Minibinder designs against YceD

The target is large ribosomal RNA subunit accumulation protein YceD from Acidihalobacter.

Target sequence: MSAALPLRLDPLKAADQGRSYHATIPLVGLGRLVDALAANGGDVECDFAFYRDTDGRRKLKLSYRSDLVLRCERCLGPLDYRVEGENVLRLVDAAMEVADEDEDVLQVGDDGIRLHDVIEDELLLALPLIPRHTITDDCAPEALRWLKETDADAAIETQTANPFDILKKLKH

Starting binder sequence: AARLLRLILRRYRRFFDQLDEEINDIINANPDDMDAAEIEIIQQKFQKKKRRLRRQFRQLLQELRSSS

Computed backbone of the complex, before any changes:
């Protein structure tokens, strides 16, 4: 029931076998996410269901629930932020090219996948653009004098069609 | 790498929130002119755009992880 997730698994095989997992993962173990947190003592509760749909496609349905503590960009103090959600990912071999489809896709490499990495990516994508308290002010009063305007938009382009342009610019 | 990750996540969230703003603007601009079926069609269209956006940025996150 609450057994630890395997470090790696073959998600295509798991989908063929109809495997399911439930886990409570400590946030401290999610290294990229921790950099965005003001405190890392919590966890994320996750469910994973691998299956084949009626068309024979291999899929992962996941759901997650966590009470994160983010850093408010207004006052720099702790901000309680509940995240919860679900997603369905089509599982595809990383050697295949995938045509543009309306499905969210998880590319699977020769080493399989780490479900810790999958859930970390979901949580990272769920973070708000500008974490801050509402105006009715859970900010600490002395921290309010430190406030600067939020620096949320400096690197975002409104007209890009190719998100890989960021990587190309940094390789030069 | 932590700086690149932060830039990717900010760009994702900006585009994602812009999609939500667009659908809300469309629905709220003419609230009496649309029936429930029309609203559902527009919502499904925007859900497809959100899934495509998530797919692109998930691929970036996977590639960034594999190059470290």
């Amino acid at each position: 029931m609450s057994a630890a997730l395997p470090l790696r698994l073959d998600p295509l095989k798991a989908a063929d076998q109809g495997r399911s997992y439930h886990a409570t993962i400590p946030l401290v173990g999610l290294g990229r996410l921790v950099d965005a947190l003001a405190a890392n003592g919590g966890d994320v509760e996750c469910d994973f269901a691998f299956y084949r749909d009626t068309d024979g496609r291999r899929k992962l349905k996941l759901s997650y629930r966590s009470d994160l503590v983010l850093r408010c960009e207004r006052c720099l103090g702790p901000l309680d932020y509940r995240v919860e959600g679900e997603n369905v990912l089509r599982l595809v071999d990383a050697a295949m090219e995938v045509a543009d489809e309306d499905e969210d896709v998880l590319q699977v490499g020769d080493d399989g996948i780490r479900l810790h990495d999958v859930i970390e990516d979901e949580l990272l994508l769920a973070l708000p653009l500008i974490p801050r308290h509402t105006i009715t002010d859970d900010c600490a009063p002395e921290a309010l004098r430190w406030l600067k305007e939020t620096d949320a938009d400096a690197a975002i382009e409104t007209q890009t069609a190719n998100p890989f342009d960021i990587l190309k610019k940094l390789k030069h | 790498a932590a700086r690149l990750l932060r830039l990717i996540l900010r760009r994702y969230r900006r585009f994602f929130d812009q999609l939500d703003e667009e659908i809300n603007d469309i629905i709220n601009a003419n609230p009496d002119d649309m029936d429930a079926a029309e609203i559902e069609i527009i919502q499904q269209k925007f859900q497809k755009k959100k899934r495509r956006l998530r797919r692109q940025f998930r691929q970036l996150l996977q590639e960034l992880r594999s190059s470290s």

All structures and binding outcomes here are computed predictions, and none has been checked by experiment.

1. The first design applies L7A/R65K to the starting binder, the current lead. Binder Leu7 has no stable contact, while Arg65 lies near target Arg32 and forms salt bridges with target Asp117, Glu120 and Asp121. The predicted outcome for binding is a large loss. Lys65 keeps only the Asp117 bridge, and binder Gln62 and Leu64 lose hydrogen bonds, although Arg10 gains a bridge to target Glu73. Lysine's single amino group may span the acidic cluster less well than arginine's broad guanidinium, but Ala7 could also contribute.

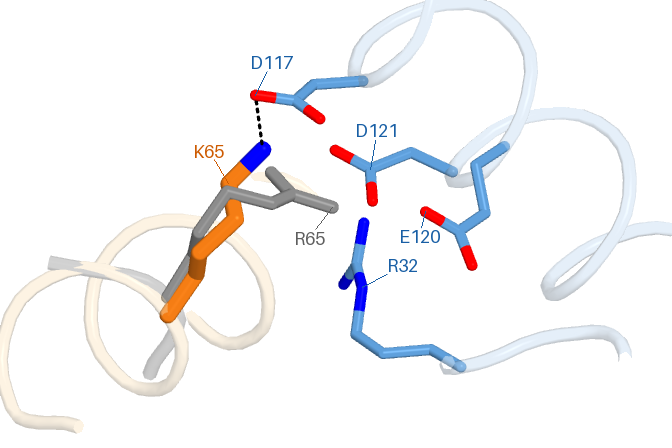
R65K beside target Arg32, Asp117, Glu120 and Asp121, with the old side chain gray, the new one orange and target residues blue. Throughout, dashed lines are the polar contacts of just the one model drawn; the text follows the consensus of the predictions, so the two can differ.

2. L5A/R11E replaces two residues of the binder's first helix: Leu5, which rests against target Arg32, and Arg11, which rests against target Ile166. The modelled association seems to deteriorate sharply. Ala5 makes no lasting contact, while Glu11 reaches target Thr160 and hydrogen-bonds to the backbone of Ala161. These new contacts apparently fail to make up for the lost packing or the charge reversal.

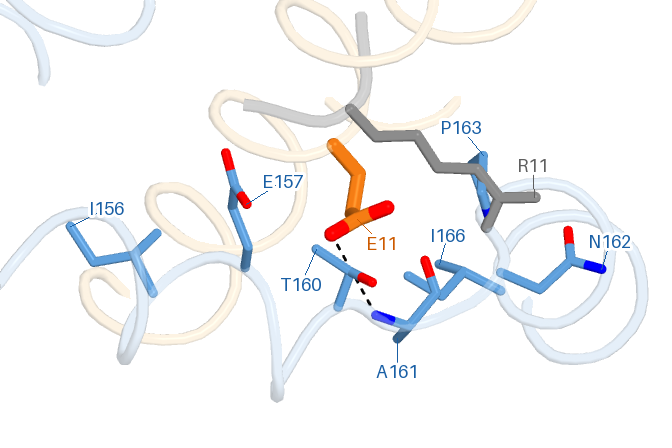
R11E with target Thr160, Ala161, Pro163 and Ile166.

3. In R13M/S68W, the outgoing Arg13 hydrogen-bonds to the backbone of target Leu125 and Leu127 and lies against Pro128 and Leu129. The binder's terminal Ser68 only grazes target Arg32. The predicted interaction suffers badly, and the binder has no reliable placement. Methionine cannot donate arginine's side-chain hydrogen bonds, a plausible cause, though the bulky tryptophan arrives with it.

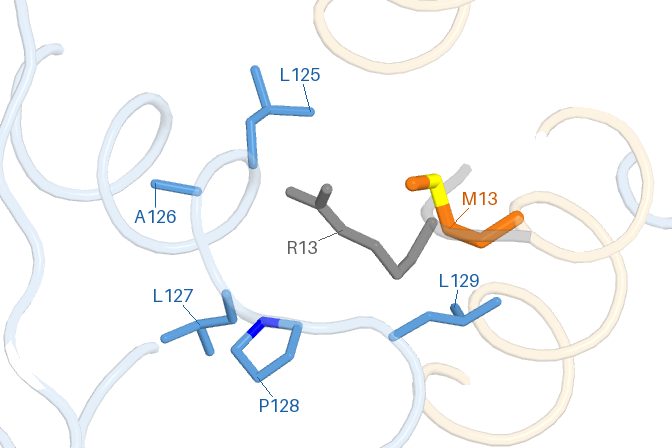
R13M with the target stretch from Leu125 to Leu129.

4. R58H/L60M alters the second helix. Binder Arg58 contacts target Leu89 and pairs with Asp104 and Glu122, while binder Leu60 sits against target Pro163, Phe164 and Leu167. Predicted binding is greatly reduced, with no dependable pose. Histidine is shorter and mostly neutral, so it probably cannot bridge both acids. Methionine may also fit the nonpolar patch differently.

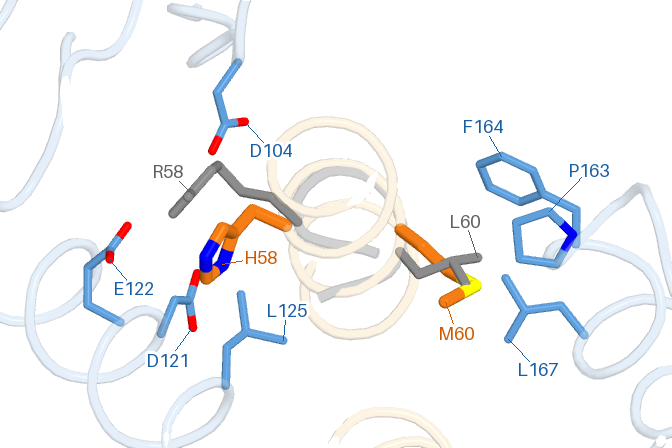
R58H/L60M laid onto the lead's pose, near target Asp104, Glu122, Pro163, Phe164 and Leu167.

5. Y12Q/R51M replaces binder Tyr12, which lies against target Leu125, and binder Arg51, which hydrogen-bonds to the backbone of target Asp102. The modelled complex seems far more loosely bound, and its arrangement is uncertain. Losing an aromatic face over the leucine or a positive donor beside the acidic loop could each explain this.

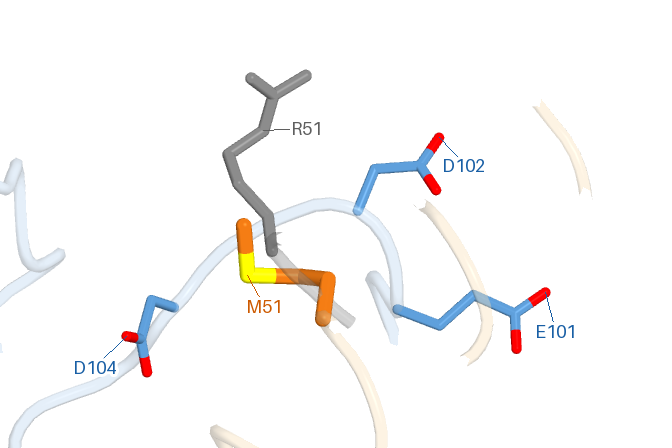
R51M with target Glu101, Asp102 and Asp104.

6. In L61F/E63D, the original Leu61 nestles against target Asp121 and Leu125, and its backbone hydrogen-bonds to target Arg32. Binder Glu63 only brushes target Leu167. Against the current lead, the variant ranks far lower for predicted binding and finds no convincing pose. A phenyl ring may be too large for this site, and aspartate tends to weaken helices.

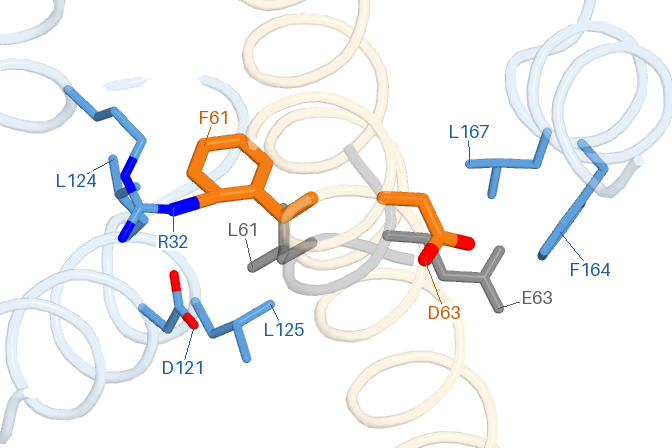
L61F/E63D with target Arg32, Asp121, Leu125 and Leu167.

7. F57Y/L61I changes binder Phe57, which contacts target Pro163, together with Leu61, the neighbor of target Asp121 and Leu125. The computed outcome is a gain in binding, and this design becomes the current lead. Ile61 keeps both packing partners but loses the hydrogen bond to target Arg32, and Tyr57 just grazes target Leu125. Binder Leu9 and Arg52 pick up target Leu125 and Glu101 respectively, while binder Gln62 and Leu64 lose hydrogen bonds. Position 61 may suit a compact aliphatic side chain, but the contacts do not clearly explain the gain or assign it to either replacement.

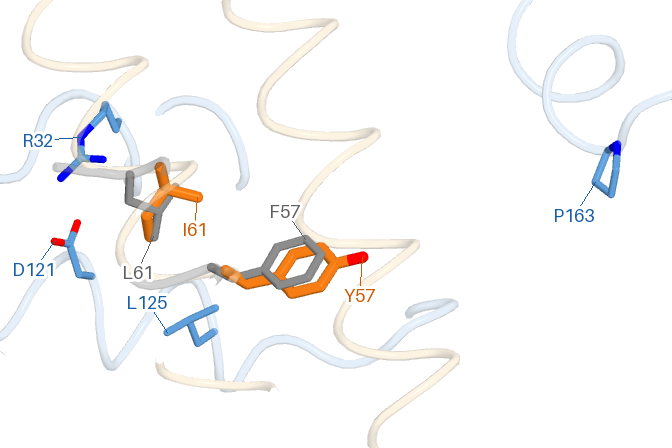
F57Y/L61I with target Arg32, Asp121, Leu125 and Pro163.

8. R14F/R58G is made on the new lead, where binder Arg14 touches target Leu129, and Arg58 lies against target Leu89 and Leu125 while bridging Asp104 and Glu122. The predicted association deteriorates severely, leaving no trustworthy pose. Glycine offers neither charge nor packing and can destabilize a helix, which makes it the likelier cause, although Phe14 is not tested alone.

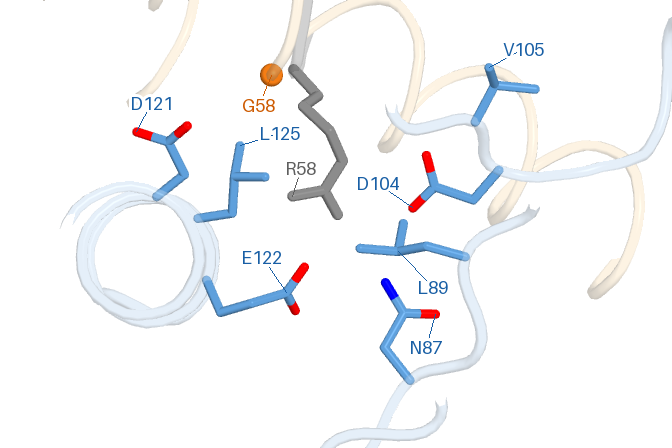
R58G laid onto the lead's pose, near target Leu89, Asp104, Glu122 and Leu125.

9. L5E/R13E puts acids in place of binder Leu5, beside target Arg32, and binder Arg13, the hydrogen-bond donor to target Leu125 and Leu127. The modelled interaction suffers heavily, and the binder's position is unresolved. Glutamate cannot donate to backbone carbonyls, and any pairing of Glu5 with target Arg32 seems insufficient to compensate.

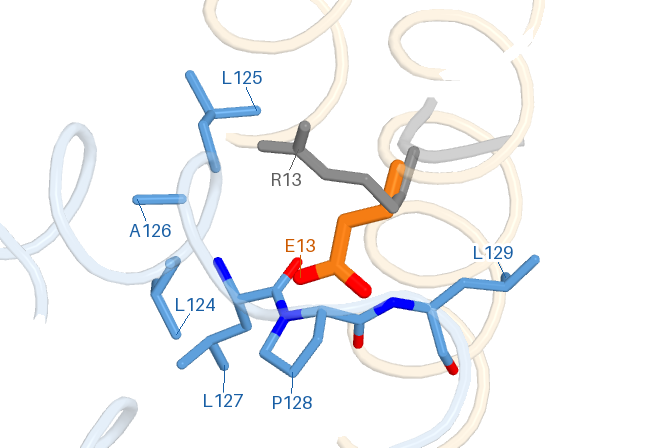
R13E laid onto the lead's pose, along target Leu124 to Leu129.

10. In Q47E/R55N, binder Gln47 starts without a stable partner, while Arg55 hydrogen-bonds to the backbone of target Asp100 and Glu103 and contacts Val105. Predicted binding is roughly maintained, and the lead is unchanged. Glu47 stays clear of the target. Asn55 bonds to the backbone of target Glu103 and Val105 and rests against Asp104 and Val105, while nearby binder residues trade some contacts for others. A shorter, neutral donor appears able to serve this loop.

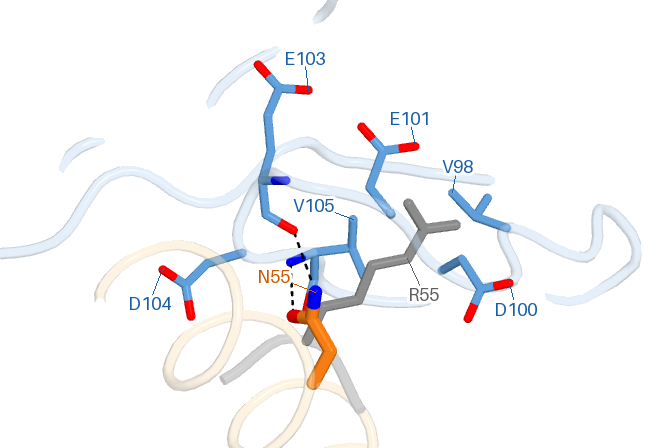
R55N with target Asp100, Glu103, Asp104 and Val105.

11. R58E/Q62M replaces binder Arg58, the partner of target Asp104 and Glu122, and binder Gln62, which lightly touches target Leu106 and Asp121. The computed complex seems much more loosely bound, with no settled geometry. A negative charge between two acids would be expected to repel them, and is a more obvious cause than the change at the peripheral position 62.

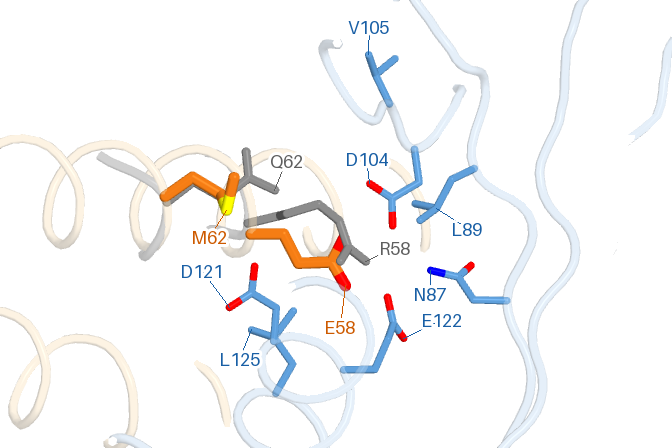
R58E/Q62M laid onto the lead's pose, near target Asp104, Asp121 and Glu122.

12. R14I/R58L puts aliphatic residues at binder Arg14, next to target Leu129, and at Arg58, which meets both the leucines and the acids of its site. The variant ranks far below the current lead for predicted binding and cannot be placed with confidence. Leu58 could in principle pack against target Leu89 and Leu125, but it would leave Asp104 and Glu122 without this charged partner. Ile14 may add to the loss.

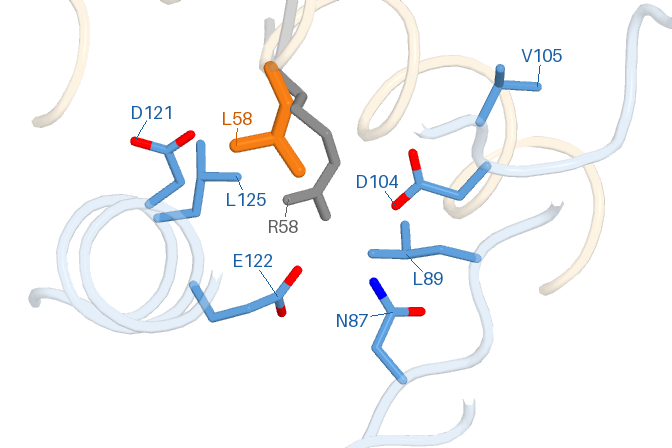
R58L laid onto the lead's pose, near target Leu89, Asp104, Glu122 and Leu125.

13. R10M/R13V replaces two binder arginines that contact target Leu129, with Arg13 also bonding to the backbone of target Leu125 and Leu127. The predicted result is a large loss of binding, without a credible pose. Like methionine and glutamate, valine lacks a side-chain donor, which suggests that those hydrogen bonds matter. Each of these Arg13 replacements has a companion, however, so this remains an inference.

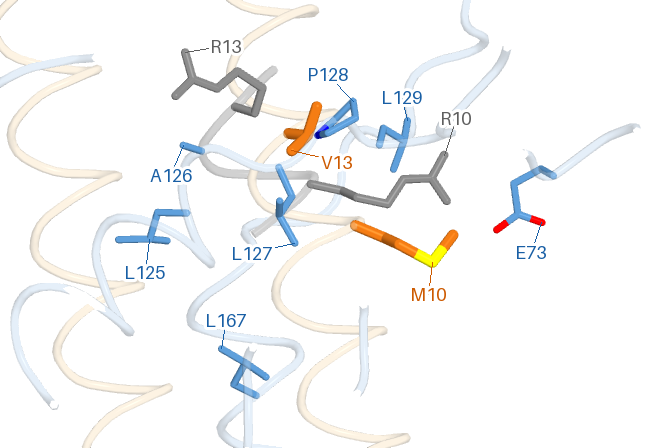
R10M/R13V with target Glu73, Leu125, Leu127 and Leu129.

14. Y12F/R58G removes the hydroxyl of binder Tyr12, which lies on target Leu125, and the side chain of Arg58, which bridges target Asp104 and Glu122. The modelled association seems to weaken drastically, and no clear pose emerges. Phe12 retains the ring, so suspicion falls mainly on Gly58, which this design shares with design 8.

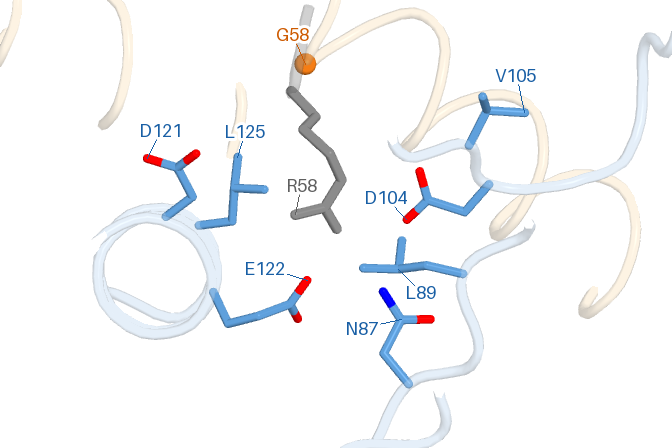
R58G laid onto the lead's pose, beside target Leu89, Asp104, Glu122 and Leu125.

15. F16R/N28E changes two first-helix residues, Phe16 and Asn28, neither of which has a persistent target contact. The predicted interaction benefits, and this design becomes the current lead. Arg16 hydrogen-bonds to the backbone of target Leu125 and Leu127, while Glu28 makes no stable contact. Binder Arg13 now bonds to target Leu124 and Leu127 and gives up Leu125 and Pro128. Binder Arg54 gains contact with target Leu125 as Leu9 loses it. A second arginine probably satisfies more of the free carbonyls at the end of this target helix, though an indirect effect of Glu28 cannot be excluded.

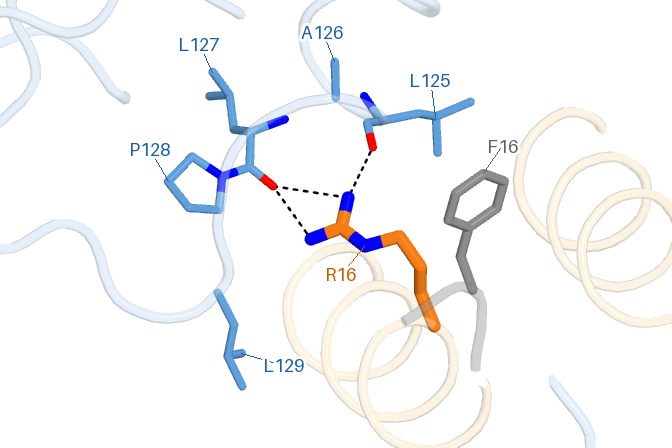
F16R with the target stretch from Leu125 to Leu129.

16. R16F/R58N reverts binder Arg16, now bonded to target Leu125 and Leu127, and replaces Arg58, still paired with target Asp104 and Glu122. Binding is predicted to be greatly reduced, and the pose is unreliable. Phe16 is compatible with a well-defined complex in earlier leads, so the short, uncharged Asn58 is probably the main cause.

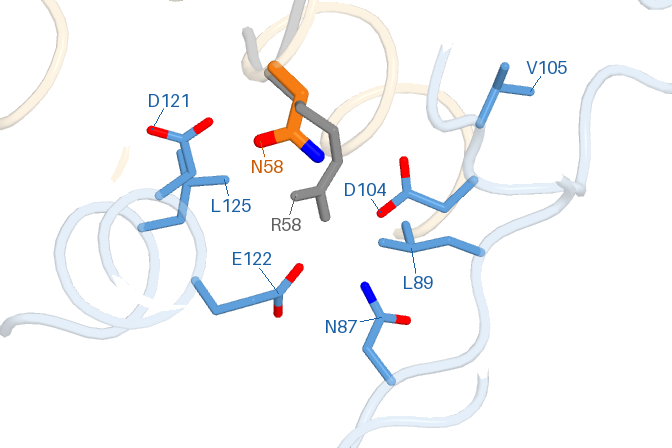
R58N laid onto the lead's pose, near target Leu89, Asp104, Glu122 and Leu125.

The best design overall is design 15, which carries F16R/N28E/F57Y/L61I. Its predicted binding is far better than that of the starting binder, and its interface is modelled with confidence.

Final binder sequence: AARLLRLILRRYRRFRDQLDEEINDIIEANPDDMDAAEIEIIQQKFQKKKRRLRRQYRQLIQELRSSS

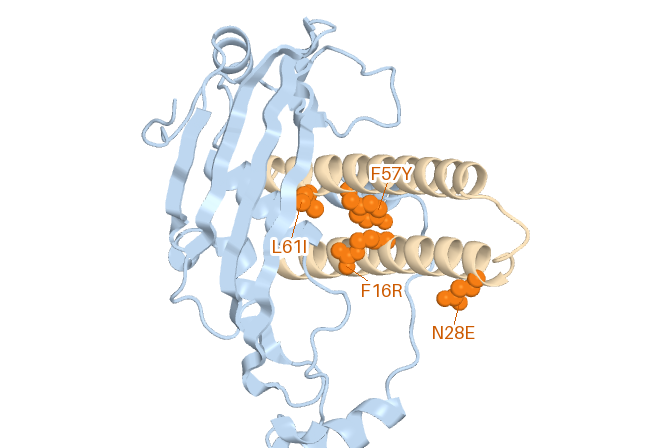
The whole final complex, with the target pale blue, the binder pale orange and side chains that differ from the start as orange spheres.

The predictions favor a binder that presents arginines to this target's acids and exposed backbone. Binder Arg58, supported by Arg54, pairs with target Asp104 and Glu122, and Arg65 pairs with target Asp117 and Asp121. Binder Arg13 and Arg16 donate hydrogen bonds to target Leu124, Leu125 and Leu127. Along the target loop from Asp100 to Val105, binder Arg51, Arg52 and Arg55 supply polar contacts, and position 55 also appears to accept asparagine.

Nonpolar packing completes the modelled interface. Binder Leu9, Tyr12 and Ile61 cover target Leu124 and Leu125, and binder Leu5 rests on target Arg32. Binder Leu4, Ile8, Tyr57, Leu60 and Leu64 meet the patch formed by target Pro163, Ile166, Leu167 and Leu170. The predictions argue most consistently against removing arginine from binder positions 58 and 13, and more tentatively against lysine at 65, phenylalanine at 61, or losing Leu5 or the ring at 12. Because every design changes two residues, these preferences are inferred from pairs of replacements.